Nanobody variants against a Clp R domain-containing protein

The target is a bacterial Clp R domain-containing protein: MEQRVSLTPDARQAIEAGVQLCHRARLAIFTPEHLLAGALAVLGEGGAPGLPSPGTIEAALEMVHGTSDDPPADEVSFSPGARTVLDSLAVVLTRVGRDSLGARDLALGTIVSGEVTPMFFSALDTTKERLLAALAGGGPA

The starting nanobody, numbered sequentially along its chain: QVQLVESGGGLVQAEGSLRLSCLVSGDTLFQLYIGWYRQAPGKQREFVARISDAGRTAYADSVRGRFTISKDNSKKTLYLQMGSLQPEDTAVYYCRLGSQSVYWGQGTQVTVSS

Backbone model:
Amino acid sequence: MEQRVSLTPDARQAIEAGVQLCHRARLAIFTPEHLLAGALAVLGEGGAPGLPSPGTIEAALEMVHGTSDDPPADEVSFSPGARTVLDSLAVVLTRVGRDSLGARDLALGTIVSGEVTPMFFSALDTTKERLLAALAGGGPA
Amino acid sequence: QVQLVESGGGLVQAEGSLRLSCLVSGDTLFQLYIGWYRQAPGKQREFVARISDAGRTAYADSVRGRFTISKDNSKKTLYLQMGSLQPEDTAVYYCRLGSQSVYWGQGTQVTVSS
């Protein structure tokens, strides 16, 4: 099934933020944790309540995925898990009549996907439930 | 499905210029990169330039300063402006979309005579 949604500017920014986090760690694989990290970074701009700070996000990625001393990779690739989250989310939103996919959709979809390792939530000093509540209670739609 | 169609190749004198185009059709949601590669006779295909969805560009050292990659999202077209062309730039130039699920065009020949 082909999806019919288009990315909003903040969704593009979220994916780009995750890519830049890969590059800063000198890693080439964009994981579900990078997808969530990028979305949270965009949604948390300006100090959103209940969302982790940029420093906490980057530290959590380093705890789960480490860093490398290798030369930066030319390109970043989606892990199978990240591709699964993205493709499933686009299909679901299209099916329910949405025409756009935003950063909040990325965060919520990634959290509920089951593709994010539980250690990442602990490293963010939060829980899946607390993040879902924060995104439901105050996020722009 | 995605299709990539290159155009703009041809024969040009050294120090000349060409502009390549790549028309993109189909669904390109979640494609991180689009770019140009080239393959000279007897050589492996090599990276030339790429542009990310966010607009960040990268170039091979051999073309930096002479080539400029750009895109026009409204026309779904990727461009490569090639200046100060040299015989070593002679190759088939390919448009490439994606990072994991990769799509290629059929290529356009660029020949630079001395």

Every structure here is modelled, and every effect comes from a computed assessment of the interface, not from measurement.

1. Q: What happens when the binder's CDR2 changes from D to S at position 53? A: The result is a large predicted loss. D53 packs against the target's R12 and forms a salt bridge with it, whereas the variant has no reliable binding pose. Serine gives up the charge and probably offers too little surface in return.

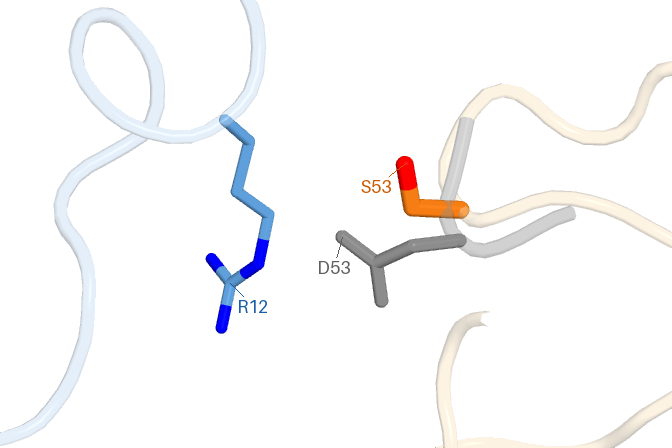
D to S at position 53, overlaid on the parent's pose, with the old side chain gray, the new one orange and the target's R12 blue. Only one of the repeated predictions is pictured each time, with dashes for its possible hydrogen bonds; the text goes by what most predictions agree on, which may be fewer bonds.

2. Q: How do R to D at position 50 (CDR2) and S to I at position 99 (CDR3) fare together? A: The calculation strongly disfavors them. In the parent, R50 lies against the target's D74 and E75, and S99 hydrogen-bonds to the target's V76 backbone. The variant cannot be placed confidently. Aspartate may be repelled by the two acids, but neither replacement is tested alone.

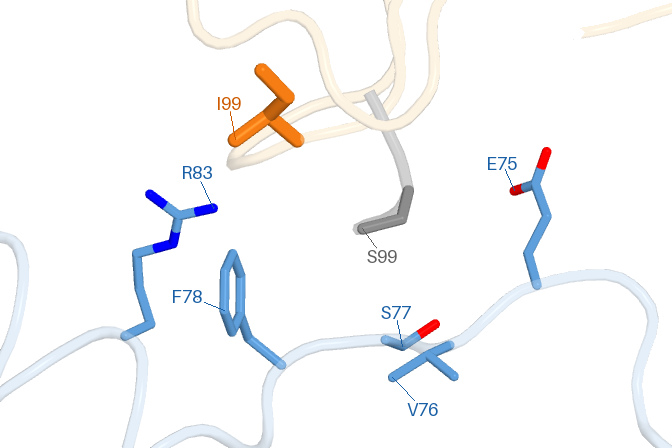
S to I at position 99, overlaid on the parent's pose, near target residues E75 to F78 and R83.

3. Q: What about D to T at position 53? A: It is predicted to be deleterious, though less so than serine. Threonine cannot form the salt bridge with the target's R12, and the pose is again uncertain. Its extra methyl group may offer a little compensation.

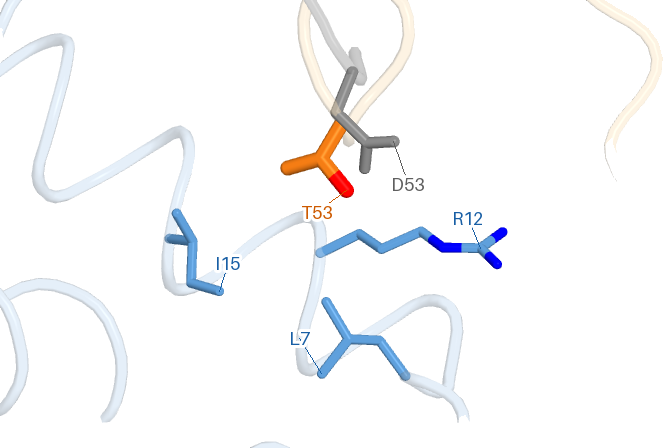
D to T at position 53, with the target's L7, R12 and I15.

4. Q: What is the effect of F to I at position 30, in CDR1? A: A large loss is predicted. F30 rests on the target's nonpolar L7, L86 and A90, while no dependable pose emerges with isoleucine. The shorter, branched side chain probably cannot fill the space the ring occupies.

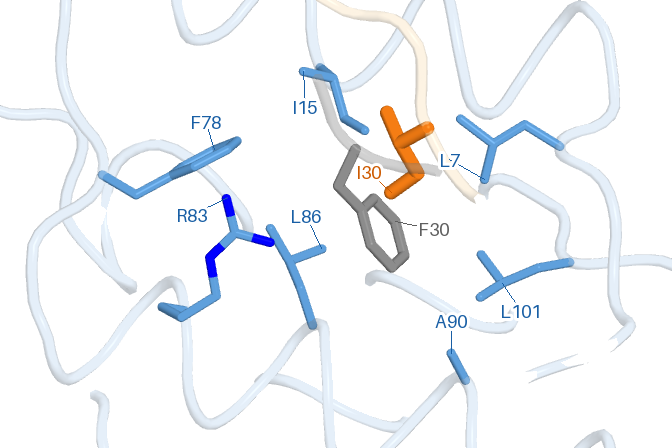
F to I at position 30, overlaid on the parent's pose, with target residues including L7, L86 and A90.

5. Q: How does CDR3 respond to G to R at position 98? A: The replacement is predicted to be neutral, so the parent stays. Glycine only grazes the target's E75, whereas arginine forms a salt bridge with it. However, CDR1 contacts shift and the binder's Y33 loses its hydrogen bond to the target's V76 backbone, which may cancel the benefit.

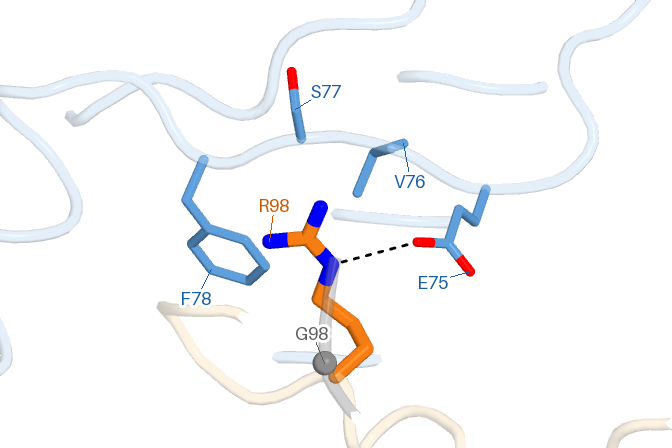
G to R at position 98, beside target residues E75 to F78.

6. Q: What follows from F to W at position 30 with Y to S at position 33, both in CDR1? A: The pair is predicted to be highly deleterious. The parent uses F30 on the nonpolar patch and Y33 against the target's E75 and V76, but the variant has no trustworthy pose. Tryptophan may be too bulky, serine too short, or both.

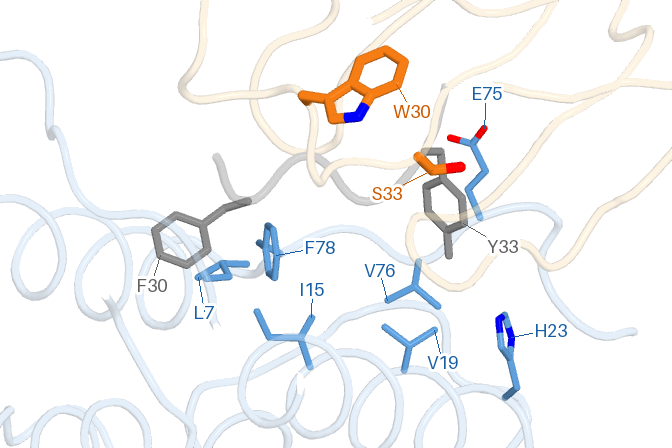
F to W at position 30 and Y to S at position 33, overlaid on the parent's pose, with target residues including L7, E75 and V76.

7. Q: What does L to R at position 32 do in CDR1? A: It is strongly disfavored by the calculation. Leucine nestles against the target's V19 and F78, and with arginine the model finds no convincing placement. A long, charged side chain probably suits this nonpolar spot poorly.

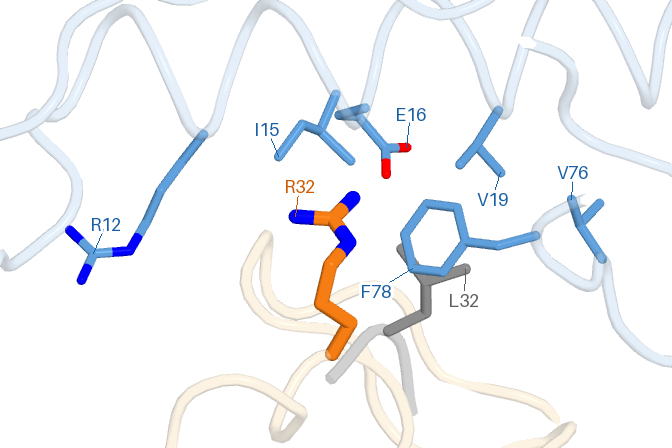
L to R at position 32, overlaid on the parent's pose, with target residues including V19 and F78.

8. Q: And L to M at position 32? A: This too is a large predicted loss, with no reliable pose. Methionine is nonpolar but unbranched and more flexible, so the fit against the target's V19 and F78 seems to depend on leucine's shape.

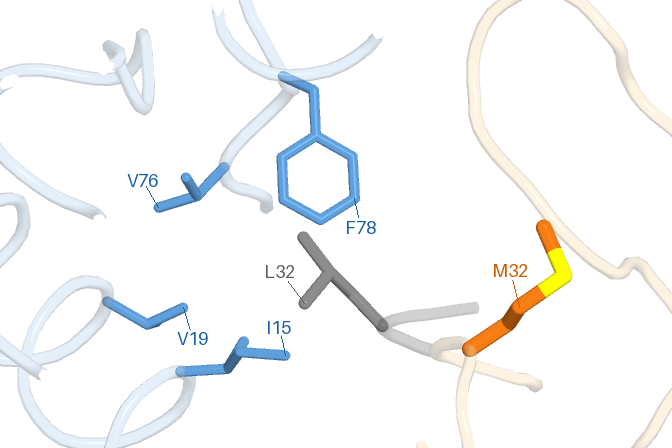
L to M at position 32, overlaid on the parent's pose, with the target's I15, V19, V76 and F78.

9. Q: How does D to I at position 53 compare with the parent? A: It is a predicted gain and becomes the new parent. The salt bridge goes, but isoleucine packs against the target's I15, and its backbone hydrogen-bonds to R12. The binder's F30 also reaches the target's F78, and its S52 bonds to E16, while its R50 leaves D74. Nonpolar bulk, which serine and threonine largely lack, apparently more than repays the lost charge.

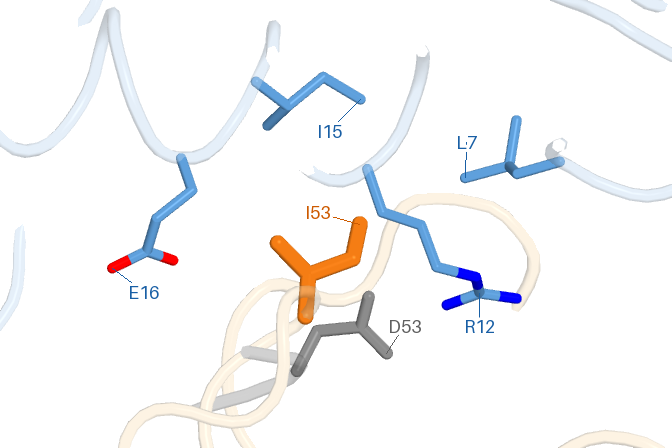
D to I at position 53, with the target's L7, R12, I15 and E16.

10. Q: What comes of R to T at position 50 with A to L at position 54, both in CDR2? A: The calculation disfavors the pair heavily. In the parent, R50 touches the target's E75 and A54 sits against R12 and E16, but the variant's pose is unresolved. Leucine may crowd that helix, or arginine may be missed beside the acid.

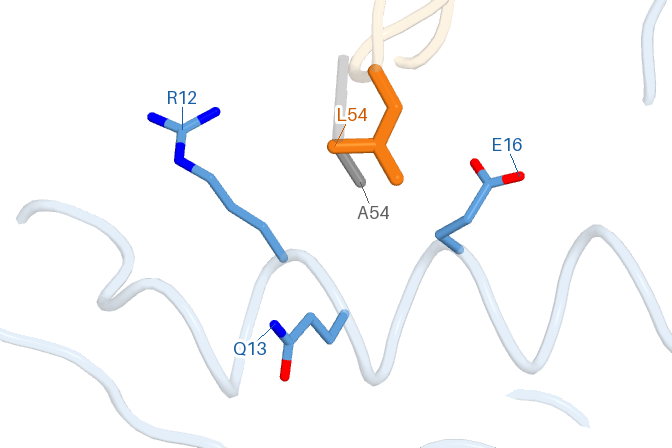
A to L at position 54, with the target's R12, Q13 and E16.

11. Q: How do S to T at position 52 (CDR2) and G to K at position 98 (CDR3) perform? A: Together they are predicted to be beneficial, and both carry forward. T52 keeps serine's hydrogen bond to the target's E16. Where glycine barely reached the target, K98 forms a salt bridge with E75 and a hydrogen bond with S77. Lysine makes the more visible change, but the credit cannot be divided.

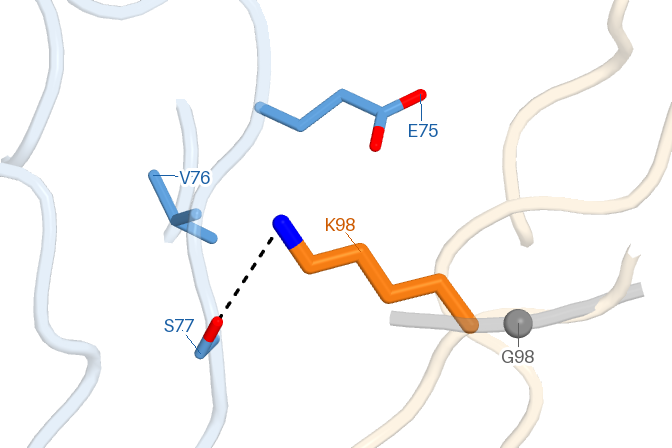
G to K at position 98, with the target's E75, V76 and S77.

12. Q: What is the outcome of Y to H at position 33? A: The predicted loss is large. Tyrosine packs against the target's E75 and hydrogen-bonds to the V76 backbone, while histidine only brushes E75, probably for lack of reach. The binder's F30 also loses contact with the target's F78.

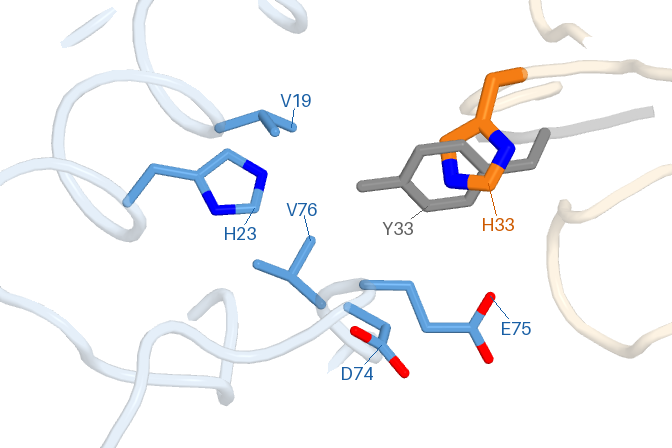
Y to H at position 33, with target residues including E75 and V76.

13. Q: What about L to Y at position 32 with Y to K at position 33? A: This variant is predicted to be severely deleterious. The parent's L32 lies along target residues V76 to F78, with Y33 bonded to the V76 backbone, but the variant yields no credible pose. Either the added bulk at 32 or the missing tyrosine at 33 could be responsible.

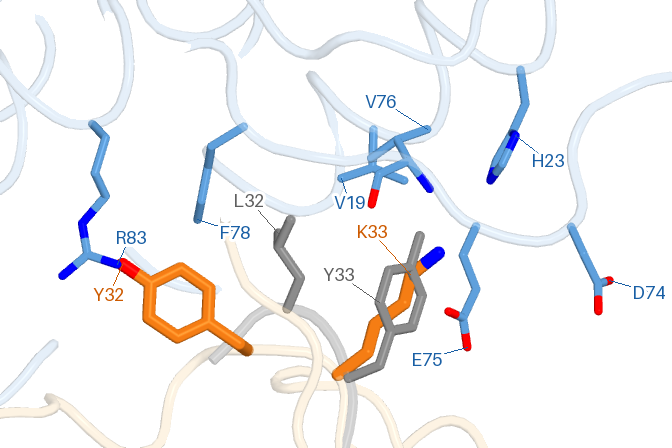
L to Y at position 32 and Y to K at position 33, overlaid on the parent's pose, with target residues including E75, V76 and F78.

14. Q: How is Y to F at position 33 rated? A: It is sharply disfavored by the calculation. The ring packs against the target's E75 and V76, but the hydrogen bond to the V76 backbone disappears. Since only a hydroxyl is removed, that group is probably central to tyrosine's value here.

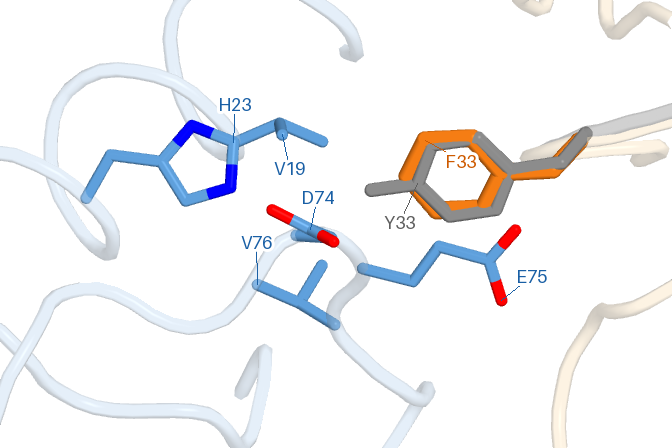
Y to F at position 33, with target residues including E75 and V76.

15. Q: What does Q to L at position 100 do in CDR3? A: It is predicted to be neutral and is not kept. Leucine retains glutamine's contacts with the target's F78 and R83 and adds L86. The binder's L32 meanwhile loses touch with the target's V76 and S77, and the exchange brings no clear advantage.

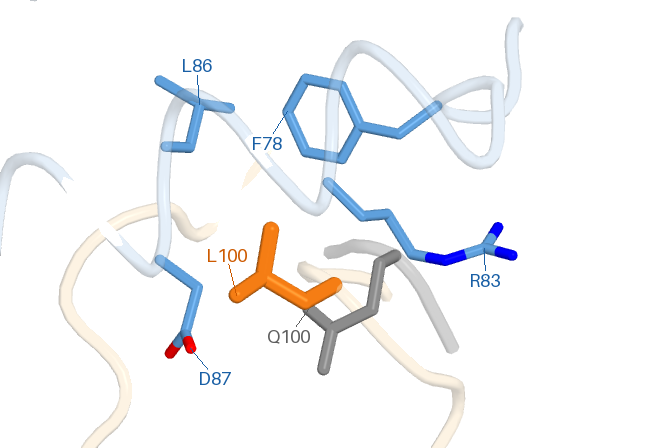
Q to L at position 100, with the parent overlaid on the new pose, beside the target's F78, R83, L86 and D87.

16. Q: And Q to F at position 100? A: The calculation favors it, making this the new parent. Phenylalanine keeps the contacts with the target's F78 and R83 and extends to both L86 and D87. The binder's K98 gains a hydrogen bond to the target's V76 backbone, but it does so with leucine too, so the broader ring is the likelier explanation.

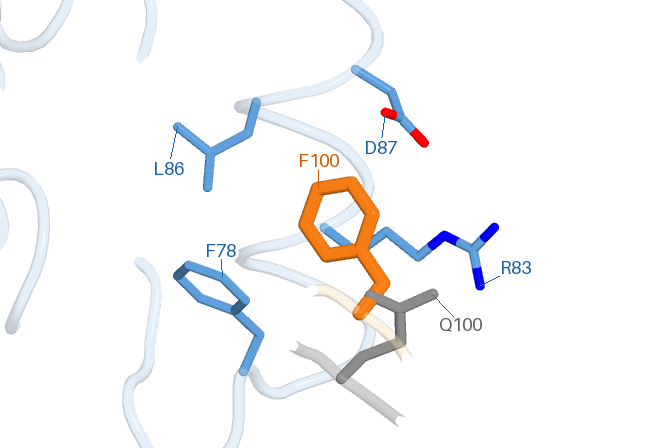
Q to F at position 100, with the target's F78, R83, L86 and D87.

17. Q: What is the effect of T to S at position 28, in CDR1? A: Neither gain nor loss is predicted, and threonine stays. Neither side chain makes lasting contact with the target, so the methyl group probably matters little.

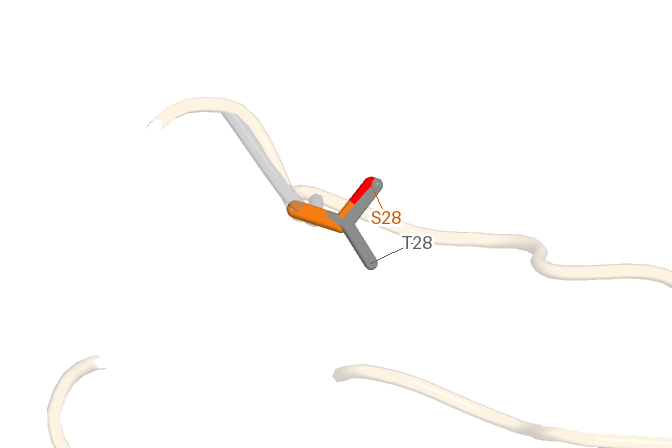
T to S at position 28, with no target residue close enough to draw.

18. Q: How does L to V at position 32 fare? A: It brings a large predicted loss. Valine still touches the target's F78, but the binder's F30 loses F78 and its I53 loses the target's L7. Leucine may therefore help seat the neighboring nonpolar side chains.

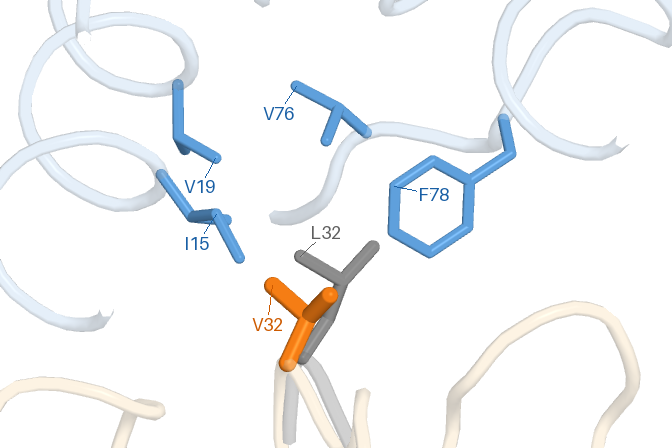
L to V at position 32, with the target's I15, V19, V76 and F78.

The best design is variant 16, a large predicted gain over the start with a confidently modelled interface. It carries S to T at position 52, D to I at position 53, G to K at position 98 and Q to F at position 100: QVQLVESGGGLVQAEGSLRLSCLVSGDTLFQLYIGWYRQAPGKQREFVARITIAGRTAYADSVRGRFTISKDNSKKTLYLQMGSLQPEDTAVYYCRLKSFSVYWGQGTQVTVSS

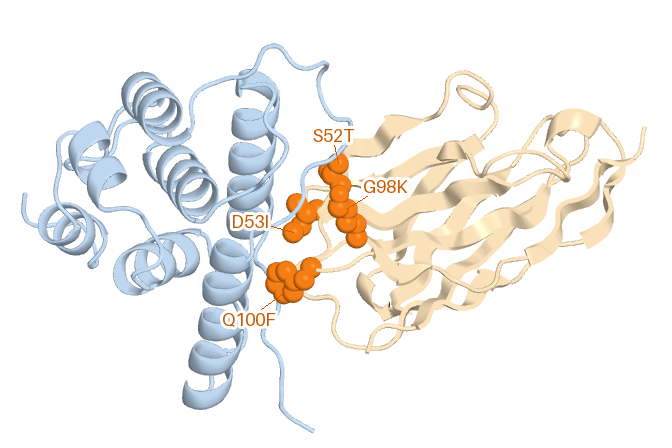
The final complex, with the target pale blue, the binder pale orange and the replaced side chains as orange spheres.

For this target, the predictions favor a closely fitted nonpolar center. The binder's F30 lies among the target's L7, I15, F78, L86, A90 and L101, and L32 rests on F78. A bulky nonpolar side chain at 53 covers the target's L7 and I15, and an aromatic ring at 100 spans F78 to D87.

Around that center, they favor tyrosine at 33 for its hydrogen bond to the target's V76 backbone. The binder's R96 and K98 pair with the target's E75, T52 hydrogen-bonds to E16, and D27 pairs with R4, although none of these four residues is tested in isolation.

The calculation argues against isoleucine at 30, small polar residues at 53, and even conservative replacements of L32 or Y33. R50 and A54 are best left alone, though the evidence comes only from paired replacements.